The target is small ribosomal subunit protein bS6 from Verrucomicrobiota: MTATASNYKATFILDTRGREESVDDLVEGLKAELASVGAEVTAVENIGRQDFVRTPDVKYTAGVYVQYDFTGSPETPAAVLEKLRLNKLVSHKMIQKA

The starting design is an 84-residue minibinder: SSPARAFLRKLVELGAISEAQIDARAEEISDDARDFFAFYDPEDFSVDSYTQLFMMEFPELFKPDPEEAYDFLREFIREILQQQ

The predicted pose of the binder on its target:
Amino acid sequence: MTATASNYKATFILDTRGREESVDDLVEGLKAELASVGAEVTAVENIGRQDFVRTPDVKYTAGVYVQYDFTGSPETPAAVLEKLRLNKLVSHKMIQKA
Amino acid sequence: SSPARAFLRKLVELGAISEAQIDARAEEISDDARDFFAFYDPEDFSVDSYTQLFMMEFPELFKPDPEEAYDFLREFIREILQQQ
């Protein structure tokens, strides 16, 4: 019996300050992290840099928004969030069922 | 009485929605917010982080003046997260 995959969409806000990598490289690295916990990424959308309405820090005024469509098991979203919990690149993260 | 209705009344004041829409949208936006935050890390997110993410998902509601609407939205999001 083949397991049924579920579809999810993750929205991440990336804190790129002080990083030398391009946004494309950072996005690719996150794709690999998602894959490491079973999230099969099917699409990536680089939404781009967006200003915050309320800054979490006076020097952090905008972030880079990226969305990943991925498939996985019902346990995969929690595993993604746990994998990224201490990742300082991803300052904001949420996942919704697609 | 609820933060959702206070937020929606602010949107009426800003011209983003009409007064007639408040009752229907109060129930709809609460359901949307609960679905939107179905998977999150409660130890790493602040209410402001979730408010910012919500604004990105529903940008048309905030085009007139996101600064003016923000505090009202934040109180609504705080209530949703406390119910989780």

The site lies mostly on the target's strands, where Thr11, Ile13, Ile47, Tyr65 and the stretch from His92 to Lys97 offer a broad surface. It also takes in a patch around Tyr8 and Pro77, the helical residues Leu81 and Arg85, and a loop carrying Phe52, Val53 and Arg54. The binder lays helix 3 across the strands, with helix 2 near target Ile95 and helix 5 against the loop. Every structure and outcome here is a computational prediction, and none comes from an assay.

The first variant, E67W/D71E, changes two acidic residues on binder helix 5. Both form salt bridges with target Arg54, and Glu67 also rests on target Val53. Computed binding is about level, so the starting design remains the running best. Trp67 keeps the Val53 contact but gives up its salt bridge, while Glu71 retains its own. One acidic partner may be enough for this arginine.

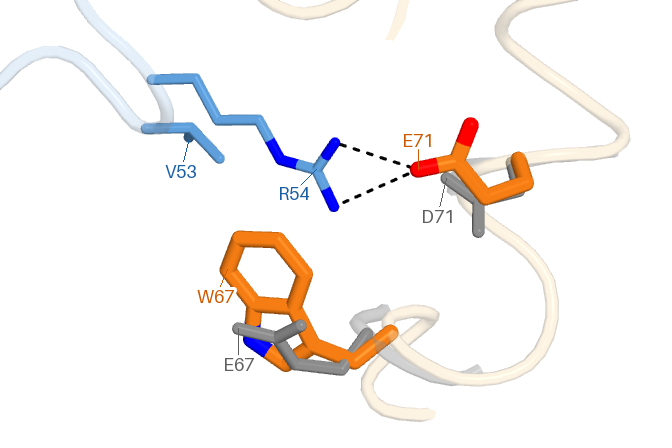
E67W/D71E beside target Val53 and Arg54, with the old binder laid onto the new pose, old side chains gray, new ones orange and target residues blue. The close-ups each come from a single predicted structure, whose polar contacts are dashed; the text counts only contacts that most of the models share.

Q52N/E57Y alters helix 3. Binder Gln52 lies against target Phe52 and hydrogen-bonds to the backbone of Asp51 and Val53, while binder Glu57 only grazes target Gln67 and Gln96. The variant is a poorer predicted binder and is dropped. It cannot be placed reliably on the target. Asparagine may be too short to reach the loop backbone, though the bulky tyrosine could also be responsible.

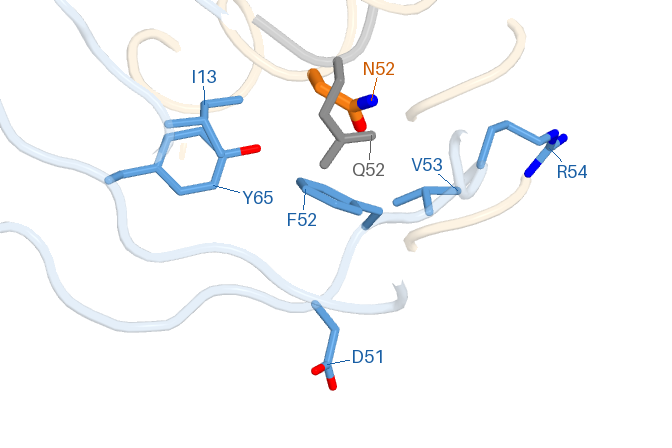
Q52N near target Asp51, Phe52, Val53 and Arg54.

L53M/E57P changes the same glutamate along with binder Leu53, which sits on target Thr11, Ile13 and Met94. Computed binding goes down, again without a dependable pose. Proline lacks the backbone NH that a helix uses and may distort helix 3, but its effect cannot be separated from the methionine's.

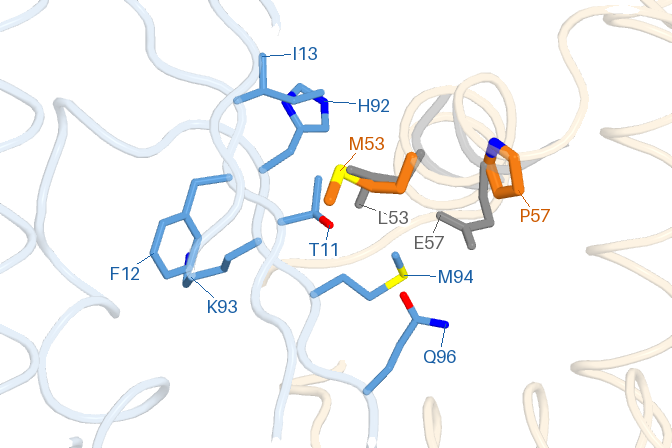
L53M/E57P with target Thr11, Ile13, Met94 and Gln96.

In D32L/E57Q, the swaps fall on binder Asp32, a helix 2 residue with no lasting target contact, and on the lightly engaged Glu57. The pair is predicted to be advantageous and becomes the running best. Leu32 brushes target Gln96, and Gln57 skims target Gln67, Met94 and Gln96. Elsewhere, hydrogen bonds to the backbone of target Asp51 and Ile95 are lost, so the contacts do not readily explain the gain. Removing two charges at the rim might make it cheaper to displace water there.

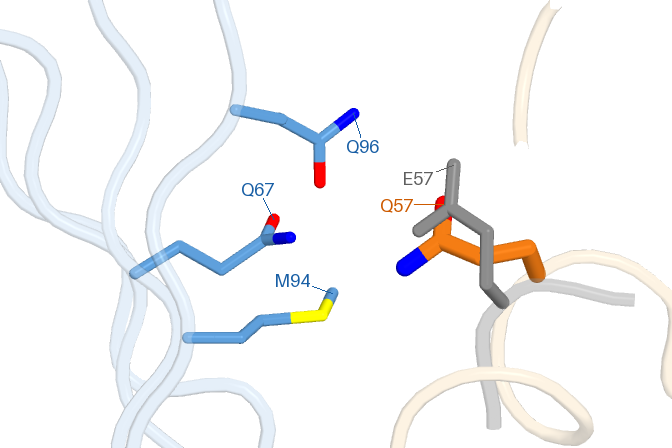
E57Q beside target Gln67, Met94 and Gln96.

L81Y replaces binder Leu81 on helix 5, which has no regular partner on the target. Computed binding goes up sharply, and the swap is carried forward. The tyrosine makes no steady contact either, but binder Asp41 now meets the target's own Leu81, and binder Glu43 meets target Arg85. The effect is presumably indirect, perhaps through the way the binder's helices settle together.

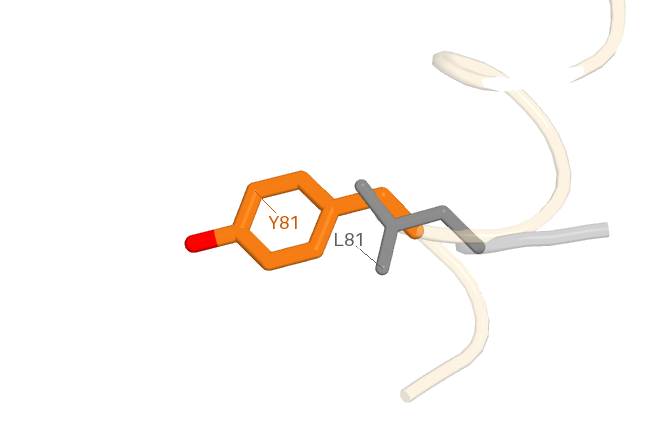
L81Y on the binder, with no target residue close enough to draw.

Next is F39L/Q52Y. Binder Phe39 occupies the patch formed by target Tyr8, Pro77, Ile95 and Gln96. Binder Gln52 at this stage touches target Phe52 and His92 and hydrogen-bonds to the Arg54 backbone. The variant is superior by the score and takes over as the running best. Leu39 keeps the same neighbours, while Tyr52 preserves the glutamine's contacts and adds target Ile13. Binder Ser49 also regains a hydrogen bond to target His92. Tyrosine plausibly helps by combining a broad ring with hydrogen bonding, although either swap could account for the gain.

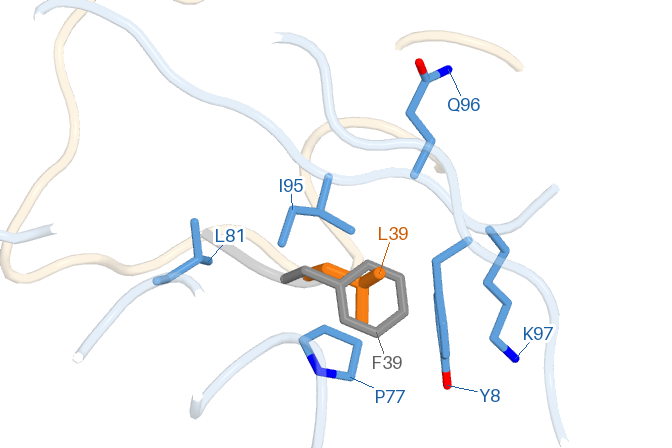
F39L among target Tyr8, Pro77, Ile95 and Gln96.

M56Y/D71E involves binder Met56, which lies on target Thr11, Ile47 and Tyr65, and binder Asp71, the partner of target Arg54. It is predicted to be severely damaging. Glu71 keeps the salt bridge, and Tyr56 still meets Ile47 and Tyr65 but no longer Thr11. A rigid ring may follow this surface less well than flexible methionine, though the longer acid could contribute too.

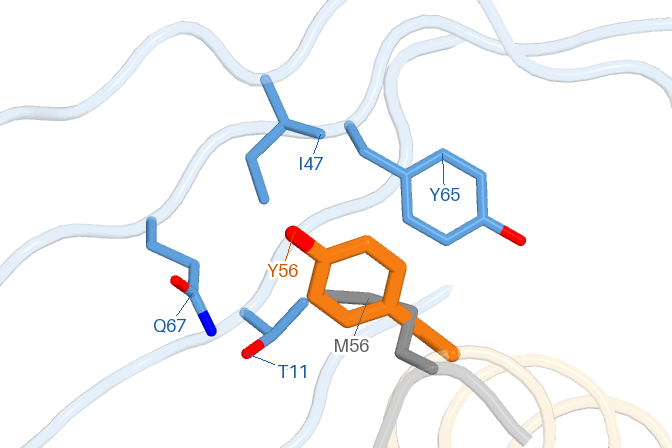
M56Y against target Thr11, Ile47, Tyr65 and Gln67.

Y52N acts alone on binder Tyr52, which spans target Ile13, Phe52 and His92 and bonds to the Arg54 backbone. The result is a far poorer predicted binder. Asn52 makes only glancing contacts, and the hydrogen bond is gone. Since both glutamine and tyrosine can bond to the target loop from here, the position seems to need reach as well as polarity.

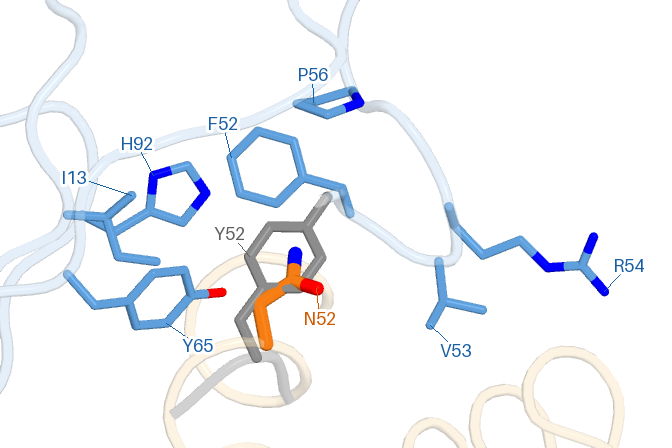
Y52N with target Ile13, Phe52, Arg54 and His92.

F54I swaps binder Phe54, a helix 3 residue with no consistent target contact in the running best. Computed binding falls steeply. Ile54 does not engage the target either, and the other contacts are unchanged, so the interface offers no explanation. The ring may support the binder's own fold, a job that β-branched isoleucine could do poorly.

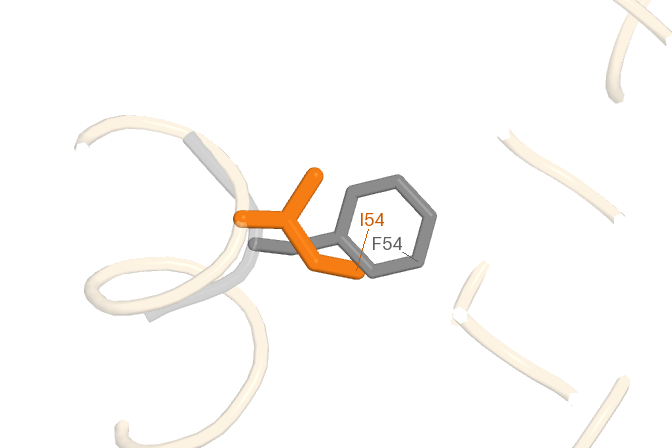
F54I on the binder, with no target residue near enough to show.

On helix 2, L32Y/F36I changes binder Leu32, at the fringe of target Gln96, and binder Phe36, which covers target Met94 and Gln96. The swaps are predicted to be tolerated, with no clear change, and the running best stands. Tyr32 remains marginal, and Ile36 only brushes target Ile95 and Gln96. This suggests that a ring at position 36 is dispensable, unless the new tyrosine compensates.

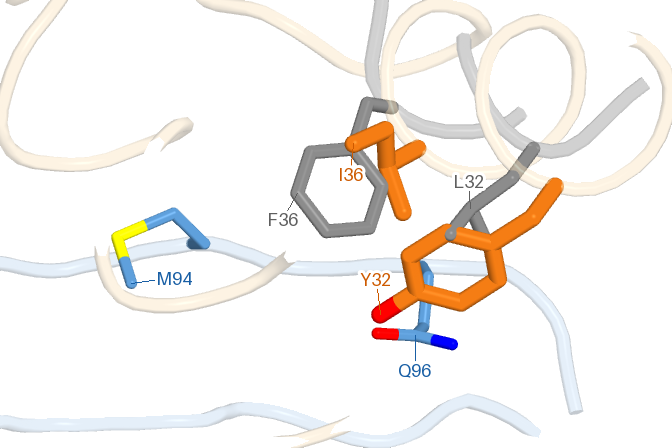
L32Y/F36I near target Met94 and Gln96.

L39D/E43Y combines a swap at binder Leu39, seated among target Tyr8, Pro77, Ile95 and Gln96, with one at binder Glu43, a loop residue just within reach of target Arg85. By the score, the variant is greatly inferior. Asp39 holds on to Pro77 alone, and Tyr43 finds no stable partner. Putting a carboxylate into a largely hydrophobic patch is the likeliest cost, although losing an acid near Arg85 may add to it.

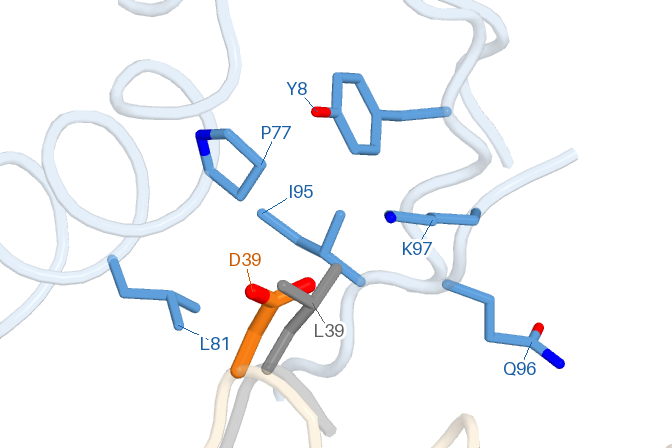
L39D among target Tyr8, Pro77, Ile95 and Gln96.

D48E/D71E lengthens two binder acids by a methylene each. Asp48 lightly touches target Pro56, and Asp71 pairs with target Arg54. Computed binding goes down by a wide margin. Glu48 has no persistent contact, while Glu71 keeps both its packing and its salt bridge, which hardly explains so large a drop. D71E was part of a tolerated pair earlier, so suspicion leans toward position 48, where aspartate may help stabilize the start of helix 3.

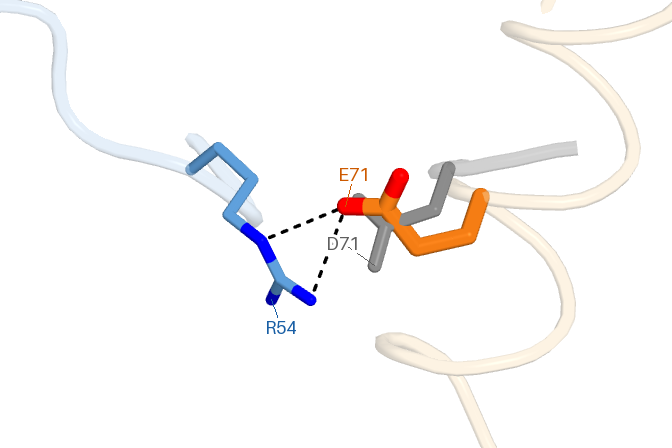
D71E beside target Arg54.

F36V/Y70F trims two binder aromatics, Phe36 on target Met94 and Gln96, and Tyr70 on target Val53 and Arg54. This is a better predicted binder, and both swaps join the running best. Val36 and Phe70 keep those partners, and binder Asp35 now lies against target Lys97, forming a hydrogen bond between the two backbones. The smaller valine may let helix 2 approach the strand more closely, but removing the hydroxyl at position 70 could matter as well.

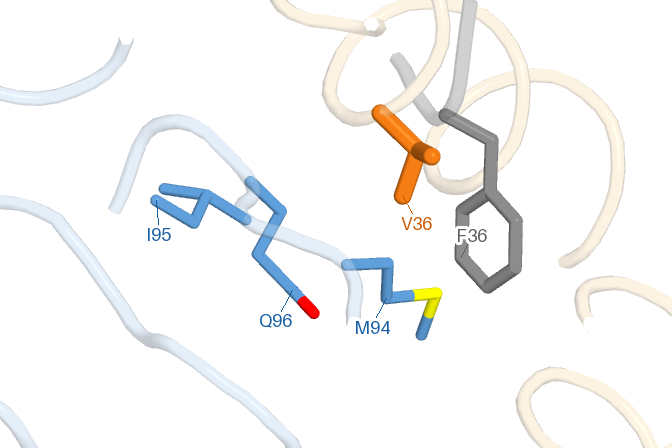
F36V with target Met94, Ile95 and Gln96.

Y40N/P66K changes binder Tyr40, a loop residue without a settled target contact, and binder Pro66, which rests on target Val53. The pair is predicted to be damaging. Lys66 still meets Val53, and Asn40 gains contacts with target Leu81, Met94 and Ile95, including a hydrogen bond to the Ile95 backbone. However, the backbone bond to target Lys97 disappears, as does the salt bridge from binder Asp41 to target Arg85. The new contacts may come at the expense of a better arrangement.

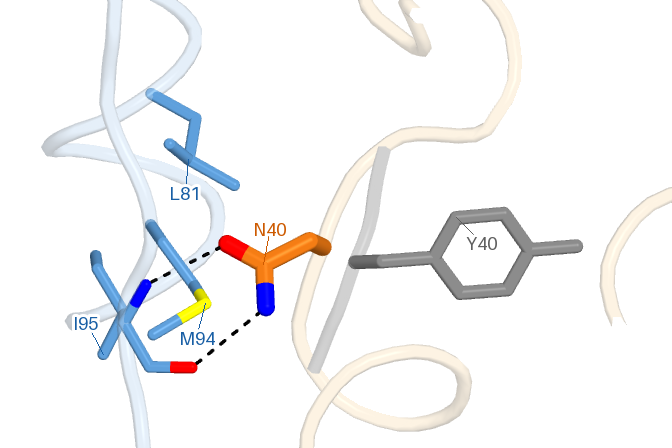
Y40N, from the paired swap, near target Leu81, Met94 and Ile95.

Y40N by itself replaces the same unengaged tyrosine and leaves binder Pro66 in place. It is far inferior to the running best by the score. Asn40 again bonds to the backbone of target Ile95 and the bond to Lys97 again goes, this time along with the salt bridge from binder Asp44 to target Lys93. Tyr40 probably helps shape its loop. The milder loss in the paired variant hints that P66K partly offsets the asparagine.

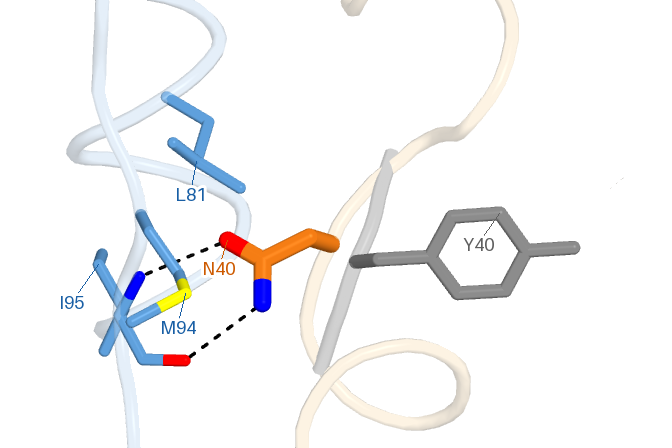
Y40N as a single swap, with target Leu81, Met94 and Ile95.

L53R changes binder Leu53, by now surrounded by target Thr11, Ile13, His92, Lys93 and Met94. Computed binding drops heavily, and no trustworthy pose emerges. A long, charged side chain is probably hard to bury at the centre of this interface, particularly near a lysine.

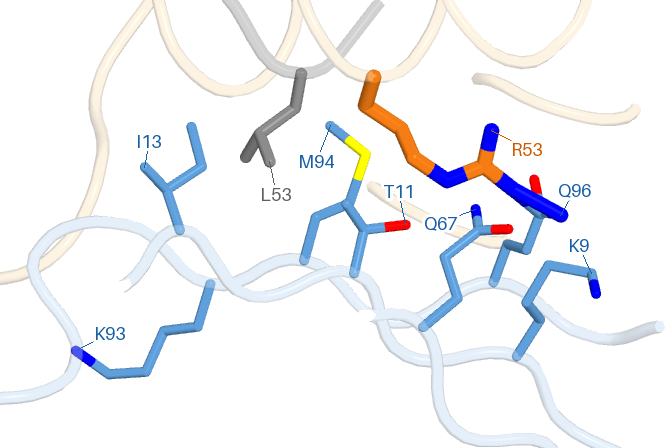
L53R with target Thr11, Ile13, Lys93 and Met94.

V36M/Y52N alters binder Val36, on target Met94 and Gln96, and binder Tyr52, which contacts target Phe52, Arg54 and His92. The variant is a poorer predicted binder. Met36 retains only Met94, Asn52 retains only Phe52, and the bonds to the backbone of target Arg54 and Lys97 are lost. This fits the earlier inference that asparagine is too short, while methionine may also hold helix 2 away from the strand.

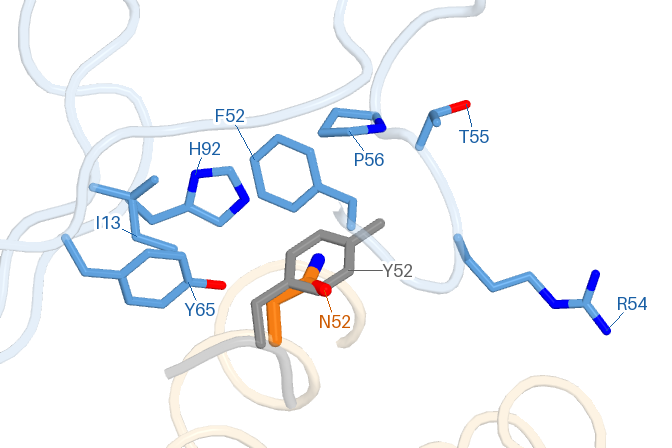
Y52N beside target Phe52, Arg54 and His92.

S49A/F54I takes the hydroxyl from binder Ser49, which hydrogen-bonds to target His92, and the ring from binder Phe54, which now touches target Met94. The combination is predicted to be highly damaging. Ala49 and Ile54 keep those neighbours, but the hydrogen bond is lost. F54I was already very costly alone in an earlier running best, so this result says little about the value of the serine.

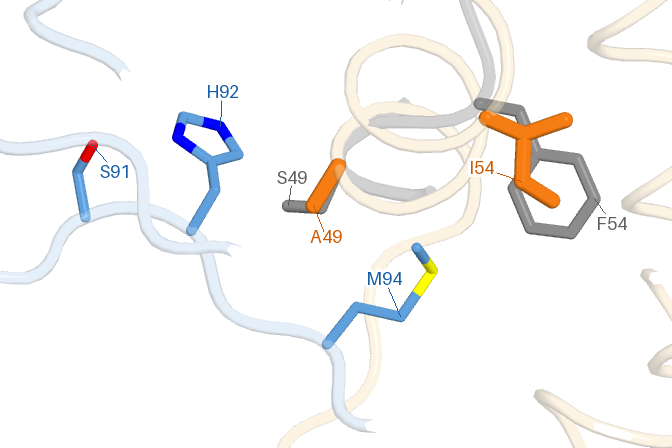
S49A/F54I with target Ser91, His92 and Met94.

The best design overall carries D32L/F36V/F39L/Q52Y/E57Q/Y70F/L81Y and is a far better predicted binder than the start, with a confidently modelled interface: SSPARAFLRKLVELGAISEAQIDARAEEISDLARDVFALYDPEDFSVDSYTYLFMMQFPELFKPDPEEAFDFLREFIREIYQQQ

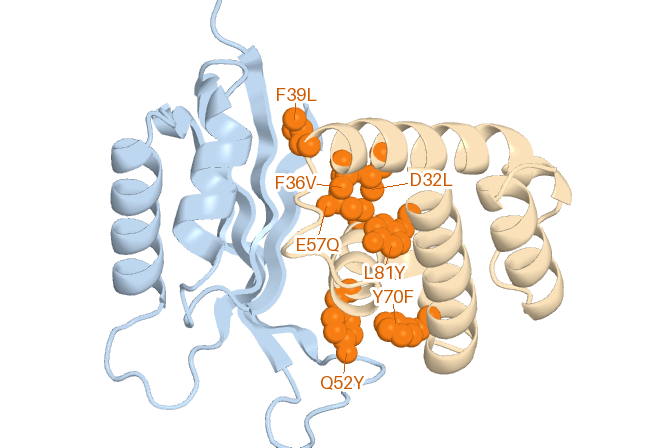
The whole final complex, with the target pale blue, the binder pale orange and side chains that differ from the start as orange spheres.

Against this target, the predictions favor a hydrophobic centre on the strands, with binder Leu53 over target Thr11, Ile13 and Met94, and flexible Met56 against target Ile47 and Tyr65. Binder position 52 does best with a long side chain such as tyrosine that both packs and hydrogen-bonds to the target loop. On helix 2, the favored arrangement has a hydrophobic residue at 39 in the target's Tyr8 and Pro77 patch, a compact one at 36, and a backbone bond from Asp35 to target Lys97. Around the rim, the best design has neutral residues at 32 and 57, a ring at 70 on target Val53 and Arg54, and Ser49 bonded to target His92. Its Asp41, Asp44 and Asp71 pair with target Arg85, Lys93 and Arg54, respectively.

The predictions also favor aromatic residues at binder positions 40, 54 and 81, despite their limited contact with the target. They argue directly against arginine at 53, asparagine at 40 or 52, and isoleucine at 54. Aspartate at 39, glutamate at 48, tyrosine at 56, and proline or tyrosine at 57 also look best avoided, with less certainty because each was seen only alongside another swap.